The starting design is an 89-residue helical minibinder that lays its second helix across the 3-oxoacyl-[acyl-carrier-protein] reductase MabA, with its third helix leaning on a target helix alongside. All structures and outcomes here are computed rather than measured, and real binding may differ.

Target sequence: MDRLTGRVALVTGAAGGIGSATAQRLAREGARVIVTDVREPEARRVADEITASGGQAIALAHDVTDADAWQHVIDVAEVEYGGLGILVNNAGIGNFAGVEDITIEEYEKVIAVSQTSVFLGLKFAVAAVKASGHGSVVNISSICGVAGTTGRSFSYHAAKGAVGQMTKNTAIRWAQEGVRVNSVHPGYIGTPGVLAKGDDVVAALVATTPMGRLGDPDEIASVVAFLASDDASFVTGAEIHVDGGFLAR

Starting design: SRAARLREKAERYMARLAEIRRNSSGNAFPDEIAELILEAADDFDDDDDDDEDVNELGRELFEEVARAARSVLEENRRDDADERRRRRR

Here is the predicted structure of the unmutated complex.
Amino acid sequence: MDRLTGRVALVTGAAGGIGSATAQRLAREGARVIVTDVREPEARRVADEITASGGQAIALAHDVTDADAWQHVIDVAEVEYGGLGILVNNAGIGNFAGVEDITIEEYEKVIAVSQTSVFLGLKFAVAAVKASGHGSVVNISSICGVAGTTGRSFSYHAAKGAVGQMTKNTAIRWAQEGVRVNSVHPGYIGTPGVLAKGDDVVAALVATTPMGRLGDPDEIASVVAFLASDDASFVTGAEIHVDGGFLAR
Amino acid sequence: SRAARLREKAERYMARLAEIRRNSSGNAFPDEIAELILEAADDFDDDDDDDEDVNELGRELFEEVARAARSVLEENRRDDADERRRRRR
């Protein structure tokens, strides 16, 4: 797979789950990948796995709420790989509390990591992504960014809903500047963390999902790779549901 | 004590599960069970290296909550299937 040969990609929250699968998939398709996470040793392990498989990757510690950290990561992309063309905003956290139960501090933490970080990524990467001539931004949202689900996880729904609107707004703004911007909305995905919680957890998640199974992290990563590639050259401002039919219910 | 707090936590999840069973219908019911079990999984993931007996209690209590949630979900699926069969005639 060579769709991304010569491209440089940054993936945030890439130490595990969907993020690590995405970094690995982009590298398999020929991209040079900057793997970032607050957990530097785990990000380094992912980068080492990519290079052991014949790909190209480097790892960086990256607090996505820190503007100086964003500037640093963009500078490293320029120094080490000559630029940046693909940005995957994947870092995020959630909280299960409903609106009357969540504290202001808990709310602000989720907003900072899951919403404001996407703004910072767009702001700090825009010059590089435009200069690449083949810019693609993929924002990882959620089914919670589209549906109200159970009326809980209030701050997560707020953050992931905002990511959808940030996507549409910047897609329009950059449409004539060679940059596409899209969001991916995962349903319940069988990451190692989810699978480790046990069969009863898995069964409950599967019950919500029309396809009758969890998604694999690479099933999200493959959509991200498509959106990052020139195969998606007329796709911008799109919300792509990768949820096993959850949102179609 | 930490053990007492863990038991109270499990009781709150069991009470929440009972409320979901009484008050929910349609797509909301499976979604609420899924969210409950994910929240419980996170809430009980709090081991303490100095207190392995209490860590084991926490794991056992979560497994009890998870089994109960799955059982309620499976009961609801059977009831929905029976109702759909009666309606089709």

On the second helix, the binder's D31 meets the target's F246 and R249, E35 reaches the loop around T150, and L38 rests against F96, Y188 and L205. The binder's I37, R70 and L73 line the target helix that runs through D200 and A207. Throughout, residues numbered up to 89 are the binder's, and higher numbers are MabA's.

The first mutant combines E35I, A41G and A66E. E35 hydrogen-bonds to the target's T150 and S153 and touches F96 and R152, while A41 meets K197 and A66 meets D200. Should we consider this a downgrade?

Prediction: Yes, a large one. The binder shifts, I35 lands against Y188, G41 loses contact and E66 only grazes K197. Losing the hydrogen bonds and placing an acid near D200 could both contribute.

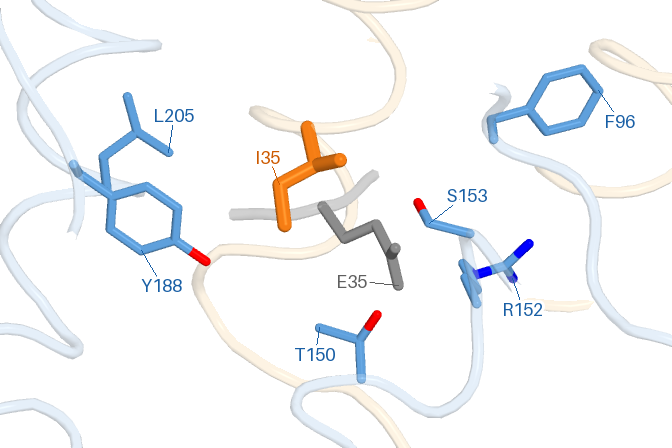
E35I near the target's T150, S153 and Y188, with the old side chain in gray, the new one in orange and target residues in blue. Throughout, dashed lines are the polar contacts of just the one model drawn; only those that persist from model to model count as bonds in the text.

Next come E32N, A34Y and I37V. E32 touches the target's T150, A34 sits against L205, and I37 covers D200, V201 and A204. How does predicted affinity change?

Prediction: It falls sharply. No reliable arrangement of the complex emerges, so there are no new contacts to read. Tyrosine may be too bulky for alanine's space, though the other mutations could share the blame.

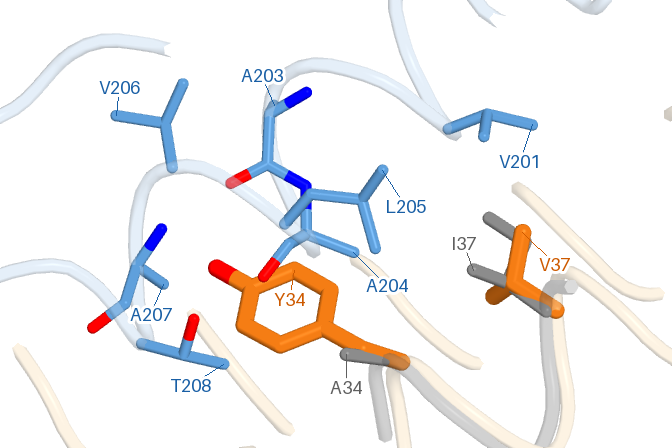
A34Y and I37V, laid onto the starting pose beside the target's V201, A204 and L205.

R70W replaces an arginine that touches the target's A203 and forms a salt bridge with D200. Does it impair modelled binding?

Prediction: Yes, binding is expected to weaken. Tryptophan still reaches both residues but has no charge to offer D200, suggesting that contact alone is not enough here.

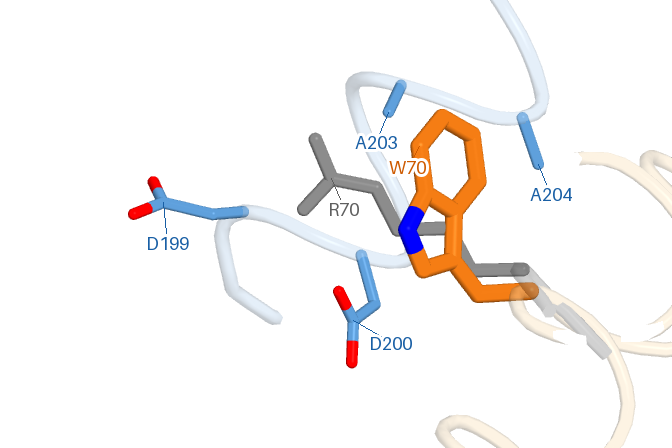
R70W beside the target's D200 and A203.

D31M and R67Y arrive together. D31 lies against the target's F246 and pairs with R249, while R67 only brushes D200. Is complex formation favored or disfavored?

Prediction: Strongly disfavored. The binder can no longer be placed with confidence. Losing the salt bridge to R249 is a plausible cause, although this pair cannot establish it.

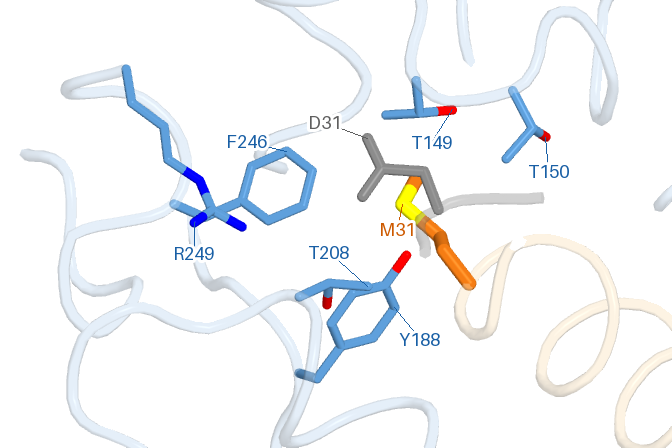
D31M near the target's F246 and R249.

P30A changes a proline resting on the target's A207 and T208, and A69G changes a residue with no lasting target contact. Would swapping to this mutant improve our design?

Prediction: No, it is a lateral change. A30 keeps proline's partners, so the ring seems dispensable, even though I37 slips away from D200 and A204. The starting sequence remains the working design.

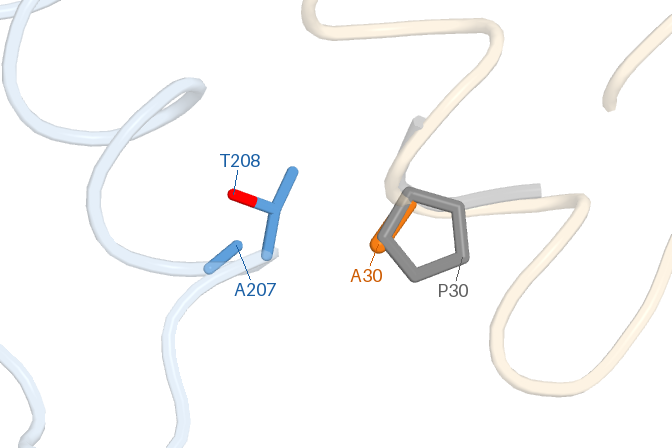
P30A beside the target's A207 and T208.

I37M alters the side chain lying over the target's D200, V201 and A204. Is this a step down from the working design?

Prediction: No, an upgrade, and it becomes the working design. Methionine keeps the same partners. Nearby, A34 gains contact with A204 and L38 with K197, while D42 leaves F96 and F62 leaves V201. A flexible, unbranched side chain may let the helices settle together more comfortably.

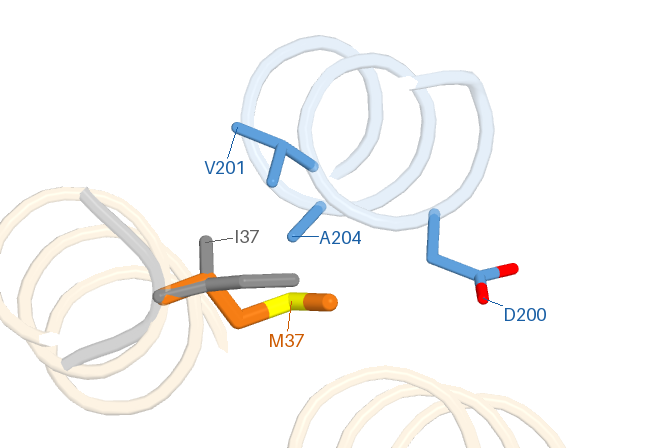
I37M against the target's D200, V201 and A204.

N27L puts leucine in place of an asparagine that touches the target's R249. What happens to predicted affinity?

Prediction: It falls. L27 finds no stable contact with MabA. In this background, leucine apparently cannot hold the position against R249 that asparagine does.

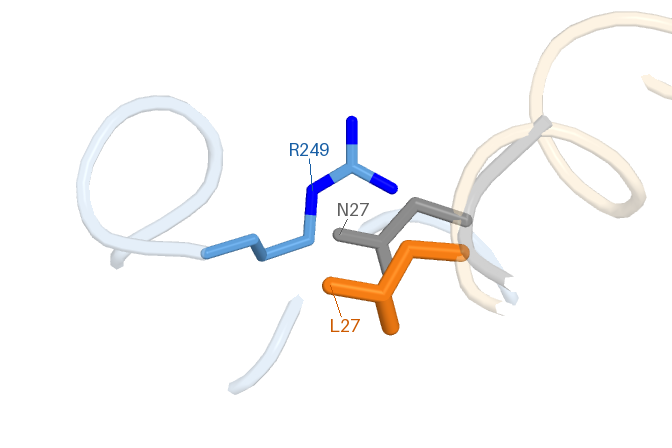
N27L near the target's R249.

D31S shortens the aspartate that meets the target's F246 and bridges to R249. Does this harm computed binding?

Prediction: Yes, predicted binding is badly impaired. Serine only skims T150, T208 and F246, and the contacts of N27 with R249 and A66 with D200 disappear. A new salt bridge from D42 to K197 does not compensate. This single mutation isolates D31, whose charge and reach probably anchor this end of the helix.

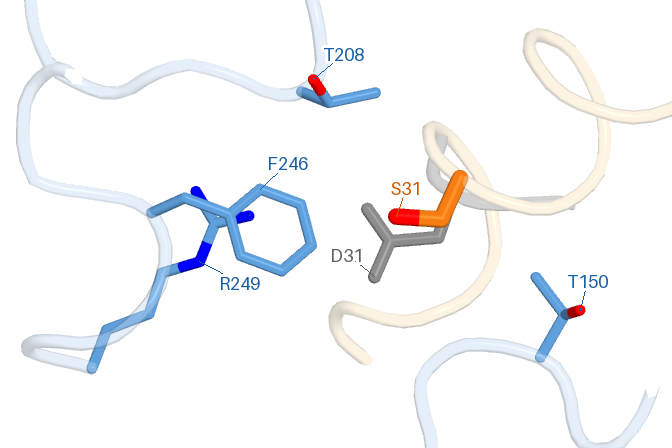
D31S among the target's T150, T208, F246 and R249.

E32N and R70E change a residue touching the target's T150 and the arginine paired with D200. Do they favor or disfavor the complex?

Prediction: They disfavor it. N32 still touches T150, but E70 puts a negative charge beside D200, while A34 loses A204 and L73 loses A207. Together with R70W, this suggests that position 70 benefits from a positive charge.

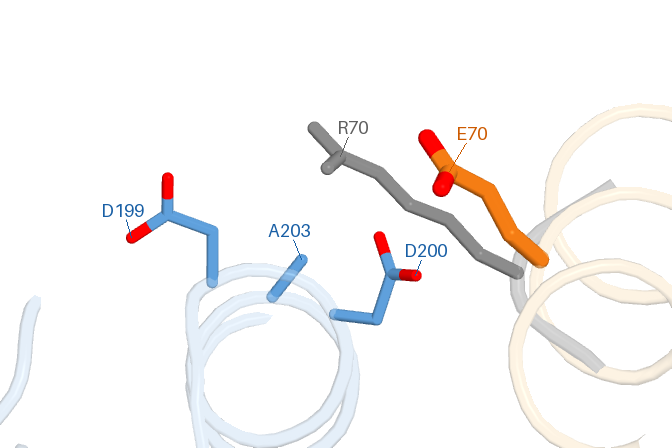
R70E near the target's D199, D200 and A203.

N27E and P30D introduce acids where the working design touches the target's R249 and A207, respectively. Would adopting them improve the design?

Prediction: Yes, an improvement, and both carry forward. E27 lies against R249, D30 touches T208, and D42 bridges to K197, although R16 and A66 lose contacts. Acids near the start of a helix can stabilize it and may also suit the positive R249, but neither mutation can be credited alone.

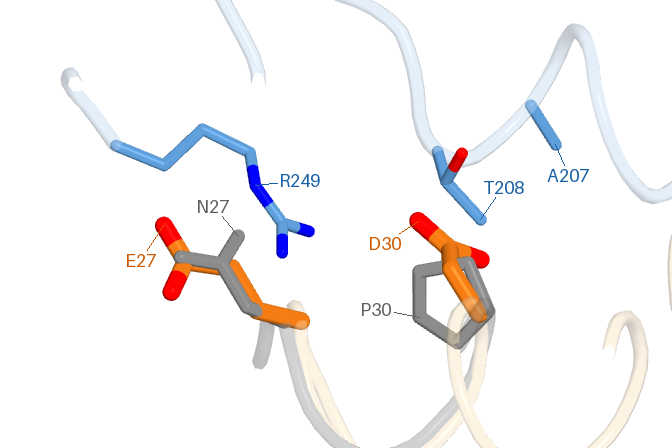
P30D and N27E with the target's A207, T208 and R249.

Now consider E27L, I33L and E63Q. E27 rests on the target's R249, I33 hardly reaches A204, and E63 has no consistent partner on MabA. Should this mutant count as a downgrade?

Prediction: No, an upgrade, and all three join the working design. L33 settles against A204, and this time L27 does contact R249, so its fit seems to depend on its neighbors. D42 trades K197 for F96, A66 regains D200, and L73 moves from A204 to A203. Closer packing at position 33 is one likely contributor.

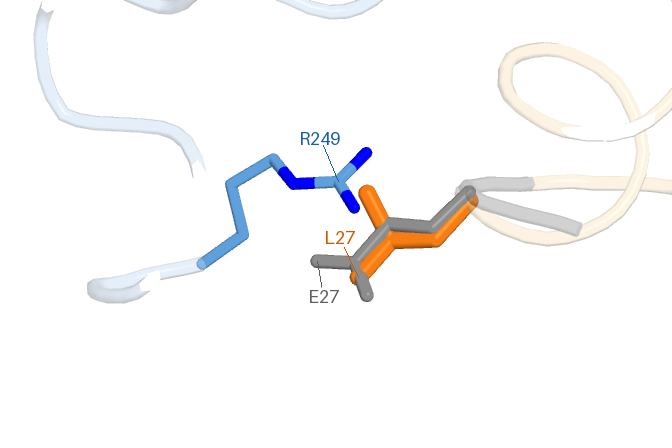
E27L beside the target's R249.

D30P and L33I restore starting residues at positions touching the target's T208 and A204, while R77Q replaces an arginine hydrogen-bonded to the backbone of A207. How does predicted affinity respond?

Prediction: It drops steeply. P30 touches A207 and T208, but I33 and Q77 scarcely reach their partners. L27 also loses R249, and E35 loses F96. The mutations may together unsettle the fit along the target helix.

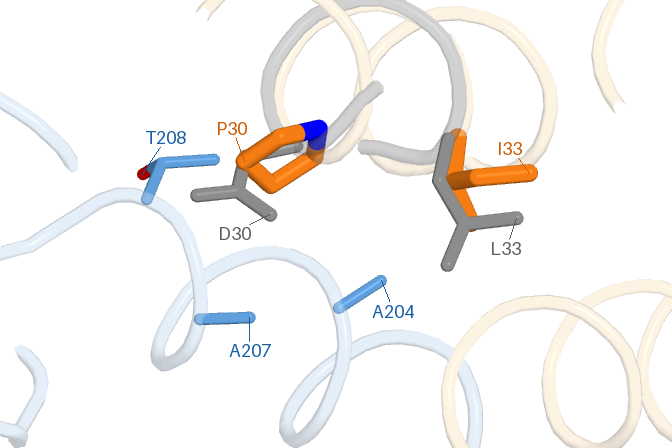
D30P and L33I along the target's A204, A207 and T208.

D46V changes a binder loop residue with no persistent target contact. Does it impair modelled binding?

Prediction: No, binding is expected to stay about the same. V46 also stays clear of MabA, which may explain the tolerance. E35 gains a hydrogen bond to T149 while losing one to S153 and its packing against F96 and R152. The mutation is not kept.

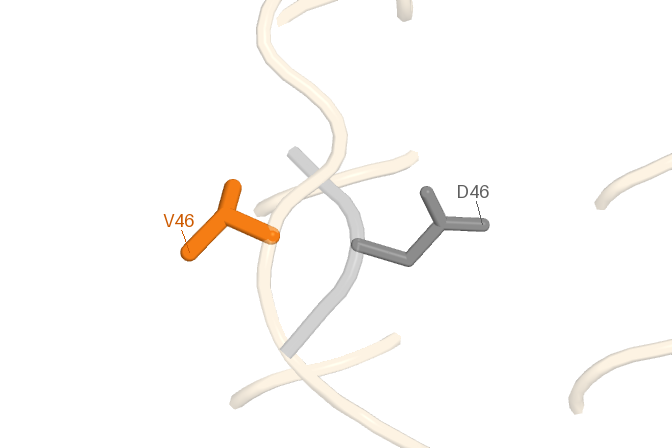
D46V, with no target residue close enough to show.

F44L and G58A alter the second and third helices at positions that make no regular contact with MabA. Is complex formation helped or hindered?

Prediction: Hindered. Neither new residue engages the target, and the contacts do not explain the loss. A change in the binder's internal packing is possible.

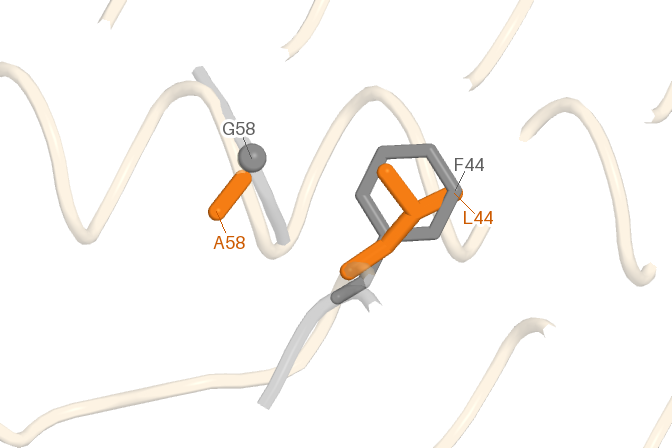
F44L and G58A, with no target residue nearby.

The next mutant carries L27N, E32A and Q63E. L27 touches the target's R249 and E32 touches T150, while Q63 is off the interface. Would switching to it be an improvement?

Prediction: No, a sideways move, so the working design stays. N27 hydrogen-bonds to R249, A32 only grazes T150, and D42 turns from F96 to K197. These positions appear tolerant, though gains and losses could be cancelling.

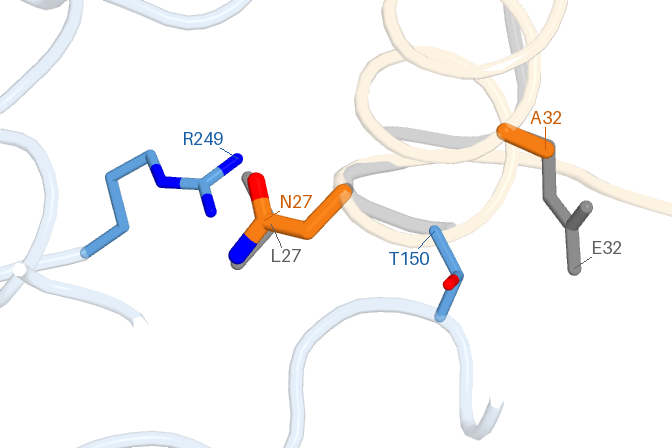
L27N and E32A with the target's R249 and T150.

E64Q changes a residue off the interface, and R77Q again replaces the arginine bonded to the target's A207 backbone. Is this pair a downgrade?

Prediction: No, essentially a lateral move, and it is not adopted. Q64 makes no lasting contact and Q77 just brushes A207. The hydrogen bond seems expendable, which points toward D30P, L33I or both as the source of the earlier steep drop.

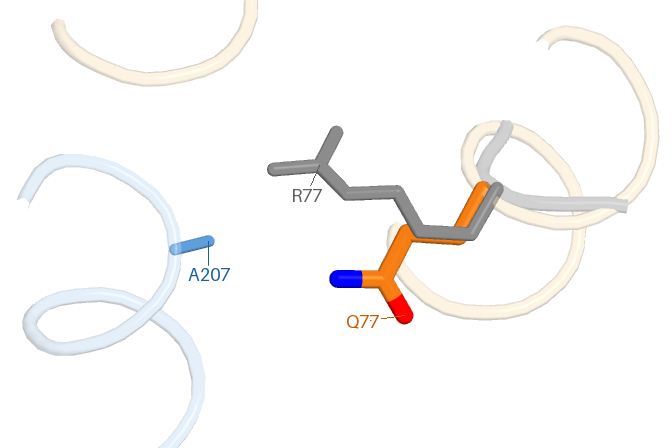
R77Q beside the target's A207.

A18G and R88G put glycines into the first and third helices, at positions that do not engage MabA. What is the change in predicted affinity?

Prediction: It holds steady, and the working design is unchanged. Neither glycine engages the target, and any added flexibility seems tolerated. The salt bridge from D42 to K197 reappears, but it accompanies gains, losses and ties, making it a poor guide.

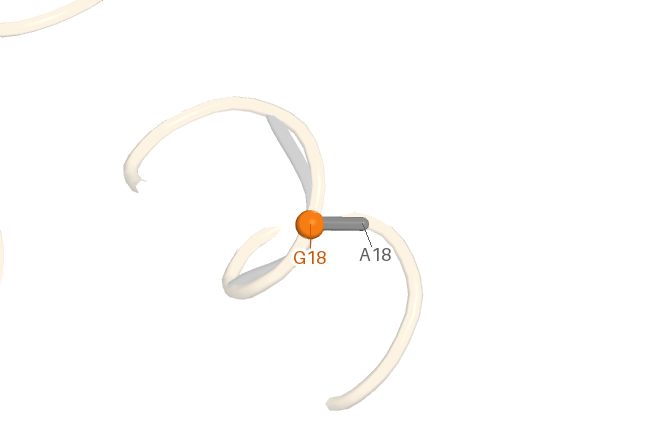
A18G, with no target residue within view.

The best design overall carries N27L, P30D, I33L, I37M and E63Q. It is predicted to bind far better than the start, with a confidently modelled interface.

Final design: SRAARLREKAERYMARLAEIRRNSSGLAFDDELAELMLEAADDFDDDDDDDEDVNELGRELFQEVARAARSVLEENRRDDADERRRRRR

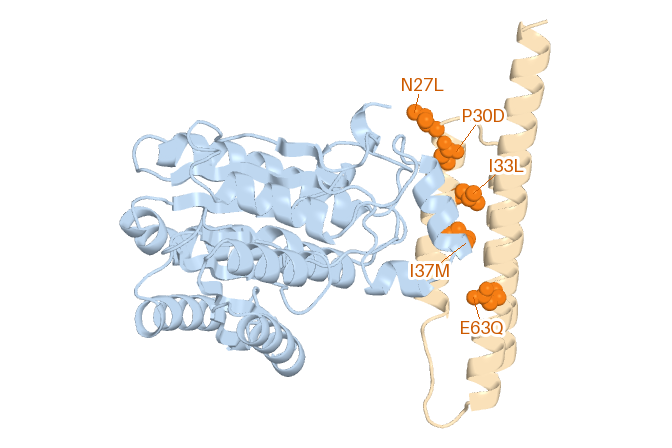
The final complex, with MabA in pale blue, the binder in pale orange and side chains that differ from the start as orange spheres.

The predictions favor a binder that matches MabA's charges: aspartate at position 31 for the target's R249 and F246, and arginine at 70 for D200. They also favor close hydrophobic packing along the target helix, with methionine at 37 and probably leucine at 33, accompanied by aspartate at 30. Of those three, only M37 shows its benefit in isolation. Position 27 can take asparagine, glutamate or leucine, depending on its surroundings.

The best design also keeps polar E35 at the target's T150 loop and small A34 against L205, though the evidence for both comes from combined mutations. L38 against F96 and Y188, and E39 paired with R152, remain in the interface but are untested. The predictions argue against removing the charge at 31 or 70, and more tentatively against bulk at 34, a hydrophobic residue at 35, an acid facing D200, or changing F44 and G58 together.